A phenylalanine sits near the start of a helix in our target, the chemotaxis response regulator CheY from Gracilibacillus. A methionine and a tryptophan follow on the same helix, with polar and charged residues around them. We began with a nanobody modelled against this patch. Every structure and every effect on binding here came from computer prediction, and none was measured.

The target sequence: MKKTVIIADDSRFMRHWLKQTIEKHHYLVIAEASTGLESIKAYQQHKPDIIILDIIMPKSNGLDALKKIKGLDPCANVIMVSSLATHDNVTRALHHGAKDFIIKPHFHNLIQIMDNIFD

The starting nanobody: QVQLQESGGGLVQAGGSLRLSCAASAASFSIKNMGWYRQAPGKERAAAAAATELGFTYAADSVKGRFTISRDNAKNTVYLQMNSLKPEDTAVYYCAAEVYTGGTKDYWGQGTQVTVSS

The predicted pose of the binder on its target:
Amino acid sequence: MKKTVIIADDSRFMRHWLKQTIEKHHYLVIAEASTGLESIKAYQQHKPDIIILDIIMPKSNGLDALKKIKGLDPCANVIMVSSLATHDNVTRALHHGAKDFIIKPHFHNLIQIMDNIFD
Amino acid sequence: QVQLQESGGGLVQAGGSLRLSCAASAASFSIKNMGWYRQAPGKERAAAAAATELGFTYAADSVKGRFTISRDNAKNTVYLQMNSLKPEDTAVYYCAAEVYTGGTKDYWGQGTQVTVSS
């Protein structure tokens, strides 16, 4: 059975490319979100196997959404993405329980990272 | 308010080339991503290529290596160089811009027809 994915990113271009990349493999994108609040609601509603979560979205902070999702479900598999990867942002994301961190647009390892969650 | 002005579509034989351009009439807003979607007959509109404000580019696998996007931030303009065109590239090509306005808002061009004959 395909593993389920939610994509949370404010960019329609980015969500489109992530979905195309992911669904070429044994994954199914079951919901999309464009804000941190939408991502939390979508996670609660769908309980996906993975959520891919942008750090920077307008009027919201993806790190706050990560903390809330992990608070609701400590087993949540969250992969963080960002256009801006400082040592501090990466460290904070991993400290709050993200499985991994990807710098846009370098998604060549995304599928391997996702596959490794289920080894 | 952002308006997008497209040019460069038309009819071309397979293997040929076209260059699309799209200029945004910039207000005082920041434009995050600019690029092109395309809609082939009977299919949903799909992203073809885009360029970020910082100069990163993305392209769909179906056009990778054949289409090159470039962006001139001073003119708020993106260009799509389409080489080695195939009949399956036949579509209406829509320019799109993602603009920061307190949230992210999408603006769309009117679309330009690209037809690739075999």

Residues are numbered sequentially along each chain, not by an antibody scheme. Every edit was made in the binder, and each mutant was built on and compared with the best design so far.

At the start, the binder's Asn33, Tyr37, Ala47, Ala50, Ala96 and Glu98 surrounded the target's Phe13. Farther out, the binder's Lys32, Asp61 and Asp106 formed salt bridges with the target's Asp10, Lys24 and Arg12, respectively.

## Mutant 1

We first paired Gly35Val in CDR1 with Tyr58Gln in CDR2. The glycine had grazed the target's Phe13, while the tyrosine had rested against its Met14, Trp17 and Pro105. This mutant was expected to be a much weaker binder and was dropped. No reliable pose emerged. Valine may have crowded Phe13, or polar glutamine may have suited the greasy patch poorly.

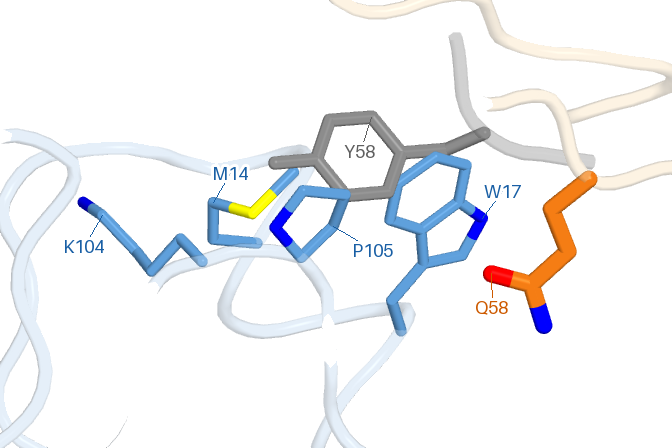
Tyr58Gln beside the target's Met14, Trp17, Lys104 and Pro105, with the old side chain gray, the new one orange and target residues blue. These views use one predicted model apiece and draw its polar contacts as dashes; the description keeps to bonds found in a majority of the models.

## Mutant 2

Lys32Leu replaced the CDR1 partner of the target's Asp10, and Ala59Thr changed a CDR2 residue that brushed the target's Trp17. The prediction was for a far weaker binder. The model could not place it with confidence, but leucine cannot form a salt bridge, which is one plausible cause.

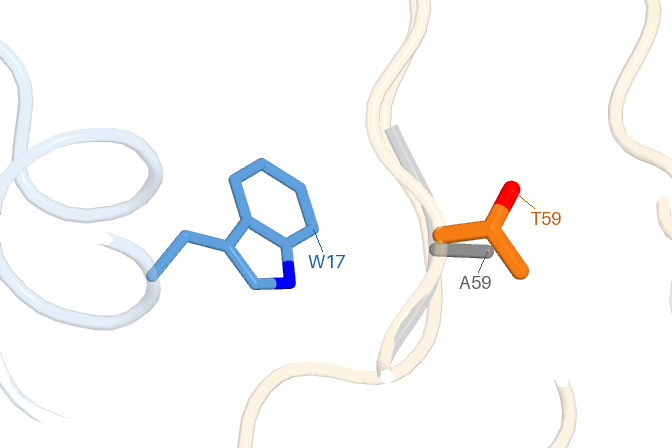
Ala59Thr near the target's Trp17, with the mutant laid onto the earlier design's pose.

## Mutant 3

Tyr58Met revisited the residue lying on the target's Met14, Trp17 and Pro105. With it came Thr104Leu in CDR3, where threonine had hydrogen-bonded to the target's Asp10. The result was expected to be a stronger binder, and both edits were carried forward.

Met58 kept Met14 and Trp17, Leu104 packed against Asp10 and Ser11, and the binder's Phe56 reached the target's His106. A flexible nonpolar chain may have fitted better than the ring, though either edit could have supplied the gain.

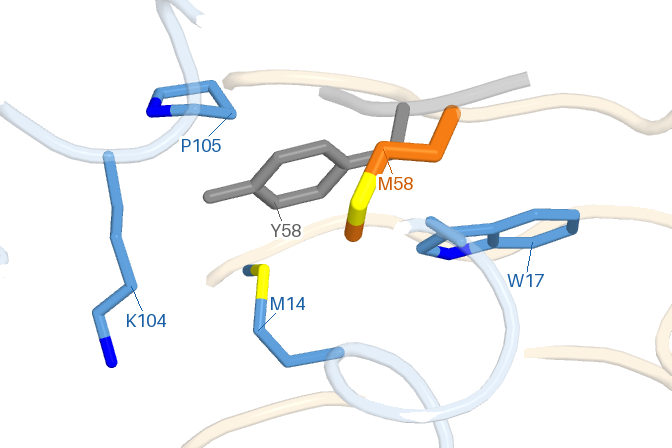
Tyr58Met with the target's Met14, Trp17, Lys104 and Pro105.

## Mutant 4

Gly35Ala added a methyl group beside the target's Phe13, and Leu104Met changed the side chain resting on its Asp10 and Ser11. A much weaker binder was expected, so neither edit stayed. Without a trustworthy pose, we could not explain why such modest changes cost so much.

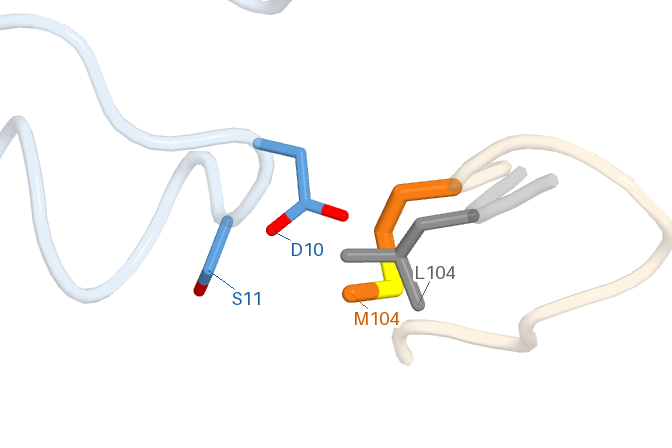
Leu104Met beside the target's Asp10 and Ser11.

## Mutant 5

Next came Met58Tyr, at the contact with the target's Met14 and Trp17, and Leu104Arg, at the contact with its Asp10 and Ser11. This pair was expected to make a far weaker binder, and it yielded no dependable pose. Arginine might have paired with Asp10, but its bulk, or its nearness to the target's Arg12, may have counted against it.

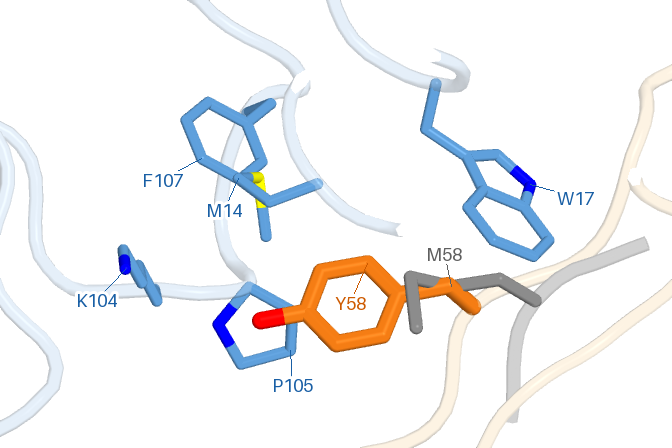
Met58Tyr among the target's Met14, Trp17, Lys104, Pro105 and Phe107.

## Mutant 6

Gly35Asn put an amide where glycine had skimmed the target's Phe13. Asp106Glu lengthened the CDR3 acid paired with the target's Arg12. We set the mutant aside, as it was expected to be a weaker binder.

Glu106 kept the salt bridge and Asn35 packed on Phe13, but the binder's Asn33 lost the target's Ser11 and Phe13. The added bulk may have displaced that neighbour.

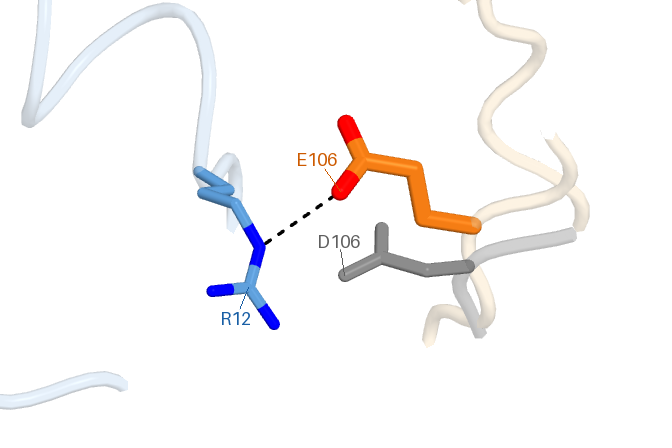
Asp106Glu facing the target's Arg12.

## Mutant 7

Both Ala50Pro and Phe56Met lay in CDR2. The alanine had touched the target's Phe13, and the phenylalanine its Pro105 and His106. The model pointed to a much weaker binder and found no convincing pose. Proline removes a backbone hydrogen-bond donor and may have disturbed the strand, although the lost ring could also have mattered.

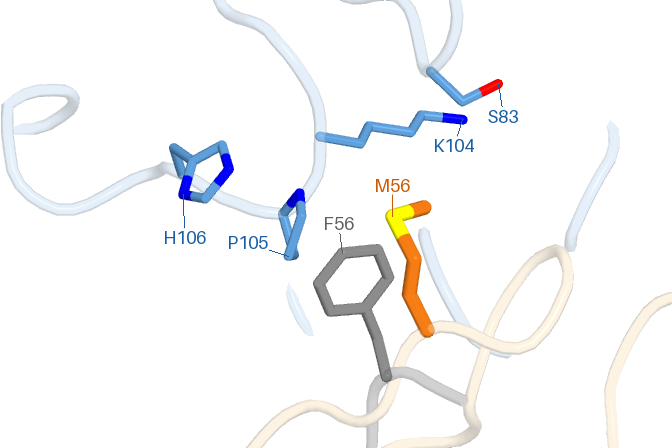
Phe56Met near the target's Ser83, Lys104, Pro105 and His106.

## Mutant 8

Glu98Trp and Asp106Gln removed acids from CDR3. Glu98 had hydrogen-bonded to the target's Ser11 and to the backbone of its Arg12 and Phe13, while Asp106 had paired with Arg12. Here the expectation was a far weaker binder, and the pose was uncertain. A carboxylate suits the exposed backbone amides at the start of a helix, and bulky tryptophan probably could not take over that role.

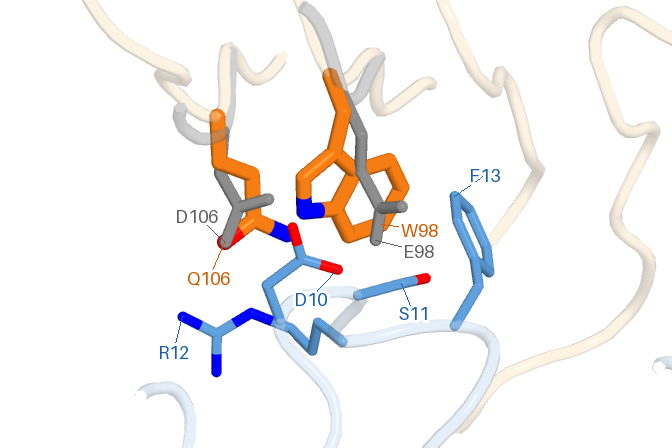
Glu98Trp and Asp106Gln near the target's Asp10, Ser11, Arg12 and Phe13, with the mutant laid onto the earlier design's pose.

## Mutant 9

Ser28Gly changed a CDR1 residue with no lasting target contact, and Met58Tyr again changed the one on the target's Met14 and Trp17. This was expected to be a weaker binder and was not kept.

Gly28 stayed clear of the target, while Tyr58 touched Met14, Trp17 and Pro105. The extra contact brought no benefit, which suggested that methionine fitted better, unless glycine had loosened CDR1.

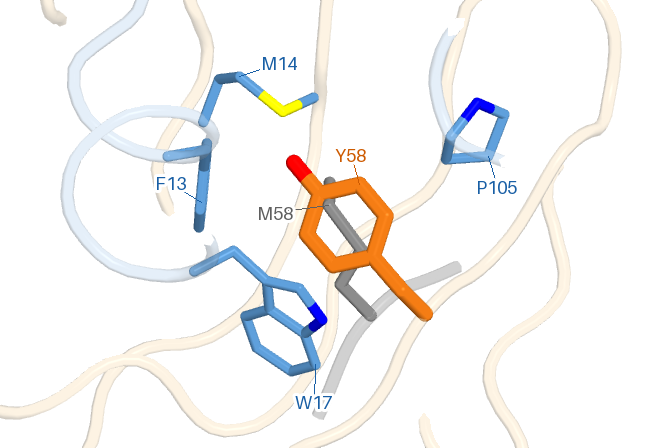
Met58Tyr with the target's Phe13, Met14, Trp17 and Pro105.

## Mutant 10

Leu54Glu and Ala59Met both fell in CDR2. The leucine had made no consistent contact, and the alanine had only brushed the target's Trp17 and Gln20. Expected to be a stronger binder, this became the best design so far.

Glu54 still had no steady partner, but Met59 and the binder's Asp61 made backbone hydrogen bonds with Gln20. The binder's Phe56 reached Trp17 and its Met58 reached Phe13, while some packing elsewhere was lost. CDR2 may have settled closer to the helix, though we could not credit either edit alone.

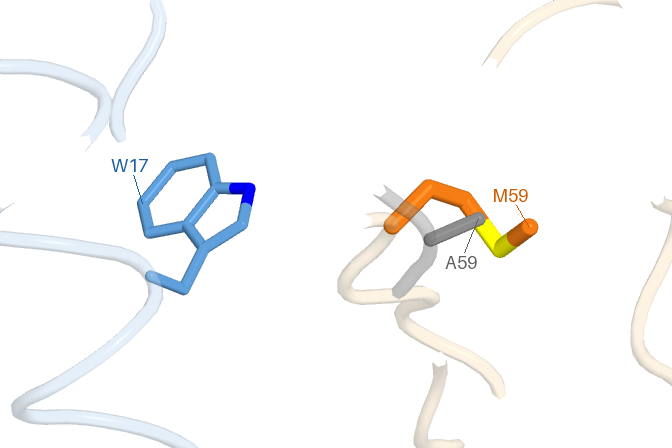
Ala59Met beside the target's Trp17.

## Mutant 11

Asn33Phe replaced a CDR1 residue hydrogen-bonded to the target's Ser11, and Leu104Thr restored the original residue beside its Asp10 and Ser11. Together they were expected to give a much weaker binder.

Phe33 packed on the target's Phe13 and Thr104 regained its bond to Asp10, yet the new contacts of the binder's Phe56, Met58 and Met59 vanished. The large ring may have pushed CDR2 away.

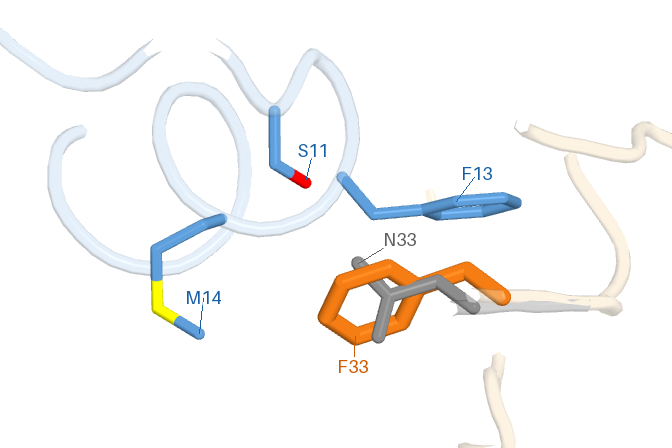
Asn33Phe near the target's Ser11, Phe13 and Met14.

## Mutant 12

Gly35Pro returned to the position just touching the target's Phe13. It came with Thr52Met in CDR2, where threonine had found no steady partner. The mutant was expected to be a far stronger binder, and we kept both edits.

The pose shifted, with Pro35 packing on Phe13 and Met52 on the target's Met14. In the framework, the binder's Tyr37 hydrogen-bonded to the Phe13 backbone, and both Tyr37 and Arg45 engaged the target's His16. The binder's Asn33 lost its bond to Ser11, but its Lys32 moved away from the like-charged Lys104 of the target. Proline's compact ring and methionine's reach probably complemented this nonpolar surface.

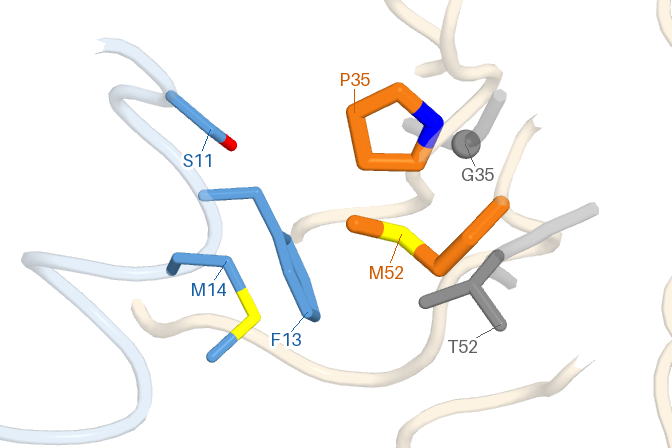
Gly35Pro and Thr52Met with the target's Ser11, Phe13 and Met14.

## Mutant 13

Pro35Ile altered the residue on the target's Phe13, and Asp106Ser the partner of its Arg12. What came back was expected to be a much weaker binder.

Ser106 had no steady contact. Ile35 still met Phe13, but the binder's Tyr37 lost both Phe13 and His16, suggesting that the branched side chain disrupted the packing next door.

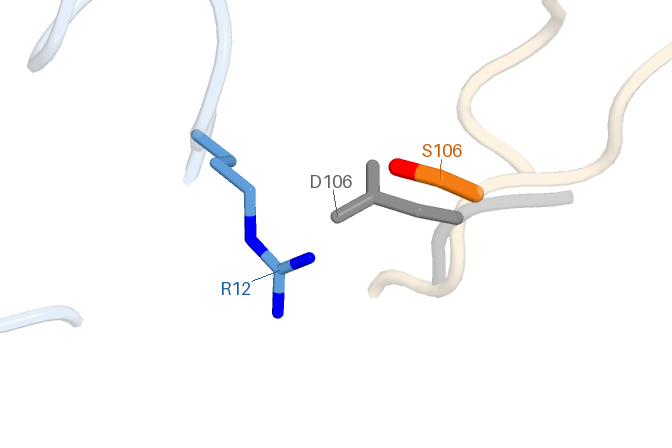
Asp106Ser near the target's Arg12.

## Mutant 14

We then combined Pro35Met, again at the target's Phe13, with Phe56Leu, where the ring had lain on its Lys104 and Pro105. Once more, a far weaker binder was expected.

Met35 touched Phe13, but Leu56 only grazed its neighbours. The binder's Tyr37 lost its backbone bond and its Met52 left the target's Met14. A longer chain at 35 may have wedged the surfaces apart.

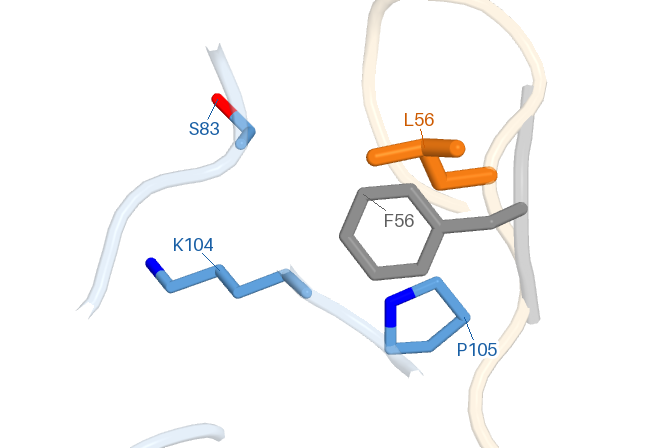
Phe56Leu near the target's Ser83, Lys104 and Pro105.

## Mutant 15

Phe56Leu, at the target's Lys104 and Pro105, was now paired with Asp106Ser, at its Arg12. This mutant was expected to be about as strong a binder as the best design so far, which stayed in place.

Leu56 kept its packing, and Ser106 merely brushed Arg12. The binder's Glu54 lost a hydrogen bond it had acquired to the target's Ser83, and Asp61 lost its salt bridge to Lys24. These contacts seemed dispensable here, which pointed to position 35 as the main problem in the previous two mutants.

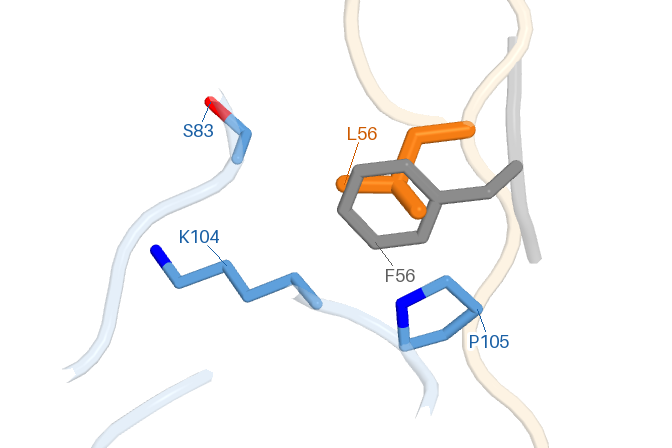
Phe56Leu with the target's Ser83, Lys104 and Pro105.

## Mutant 16

Leu104Lys changed the residue on the target's Asp10 and Ser11, and Asp106Met the one paired with its Arg12. The prediction of a weaker binder left the best design so far unchanged.

Met106 packed on Arg12, but the new lysine only skimmed the target's Ser34 and Glu38, and the binder's Tyr37 and Arg45 lost their backbone bonds. Since serine had been tolerated at 106, losing the leucine was the likelier cause.

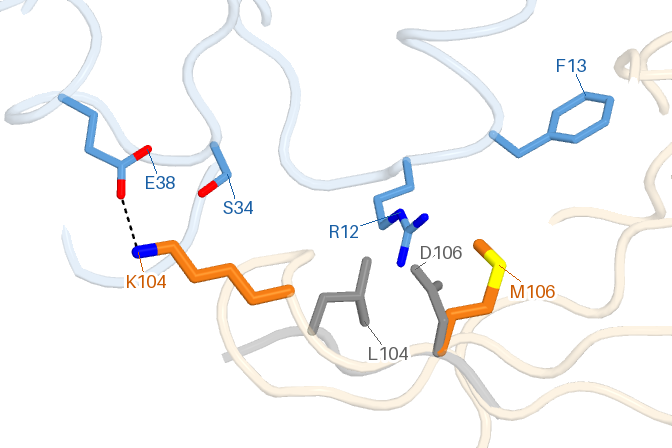
Leu104Lys and Asp106Met near the target's Arg12, Phe13, Ser34 and Glu38, with the old binder laid onto the new pose.

## Mutant 17

Met52Thr and Met59Ala restored starting residues. Met52 had packed on the target's Met14, and Met59 had by now formed a backbone hydrogen bond with its Trp17. The reversal was expected to produce a much weaker binder.

Thr52 had no lasting contact and Ala59 only brushed Trp17, although the binder's Asn33 recovered its bond to Ser11. At least one of these methionines evidently mattered, even with Pro35 present.

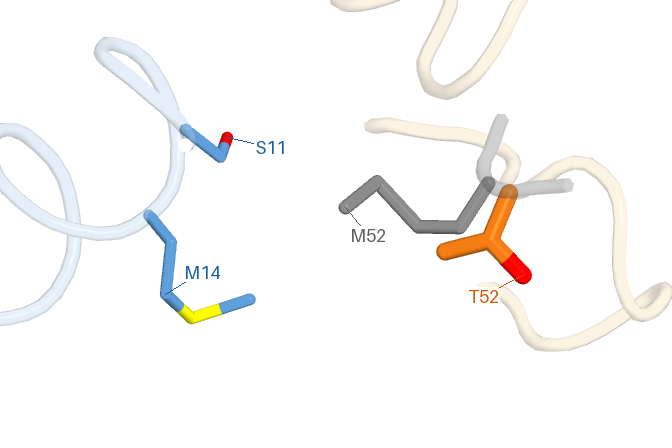
Met52Thr near the target's Ser11 and Met14.

## Mutant 18

Met59Pro changed the residue bonded to the target's Trp17, and Asp106Tyr the partner of its Arg12. This mutant was expected to be a far weaker binder.

Pro59 kept the backbone bond, while Tyr106 packed on Arg12 and hydrogen-bonded to the target's Asp10 backbone. The binder's Met58 lost Phe13, perhaps because proline strained the strand, but the contacts did not fully explain so large a drop.

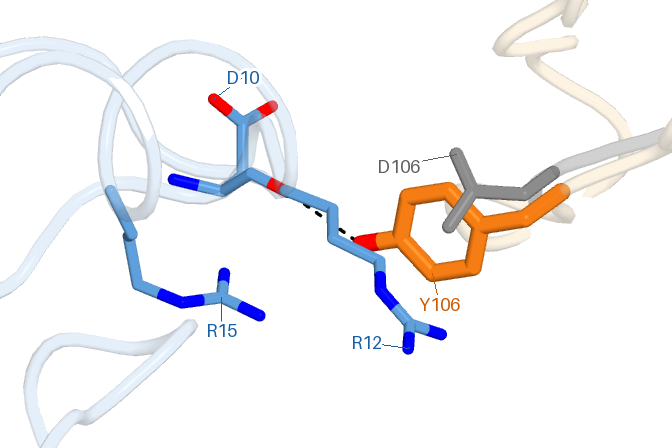
Asp106Tyr with the target's Asp10, Arg12 and Arg15.

## What the target wants

Mutant 12 was the best design overall, carrying Gly35Pro, Thr52Met, Leu54Glu, Tyr58Met, Ala59Met and Thr104Leu. It was expected to be a far stronger binder than the starting nanobody, and its interface was predicted with confidence.

The final sequence: QVQLQESGGGLVQAGGSLRLSCAASAASFSIKNMPWYRQAPGKERAAAAAAMEEGFTMMADSVKGRFTISRDNAKNTVYLQMNSLKPEDTAVYYCAAEVYTGGLKDYWGQGTQVTVSS

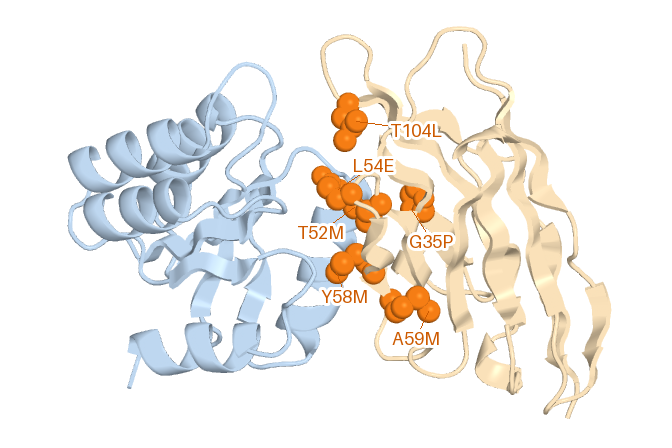
The whole final complex, with the target pale blue, the binder pale orange and the side chains that differ from the start as orange spheres.

The predictions favored a close, largely nonpolar fit around the target's Phe13, Met14 and Trp17. On the binder, that meant proline at 35, Tyr37 beside it, alanines at 47 and 50, and flexible methionines at 52, 58 and 59. At the start of the target's helix, they favored keeping the binder's Glu98 for hydrogen bonds, Lys32 for a salt bridge to Asp10, and Leu104 for packing. Because edits came in pairs, these individual preferences remained inferences.

The edges looked more forgiving: leucine at binder position 56 and serine at 106 were tolerated together. The predictions argued against isoleucine or methionine in place of Pro35 and, less directly, against large rings at 33 or 98, proline at 50 or 59, and positive charge at 104. Above all, they favored side chains that reached the target's Phe13 without dislodging their neighbours.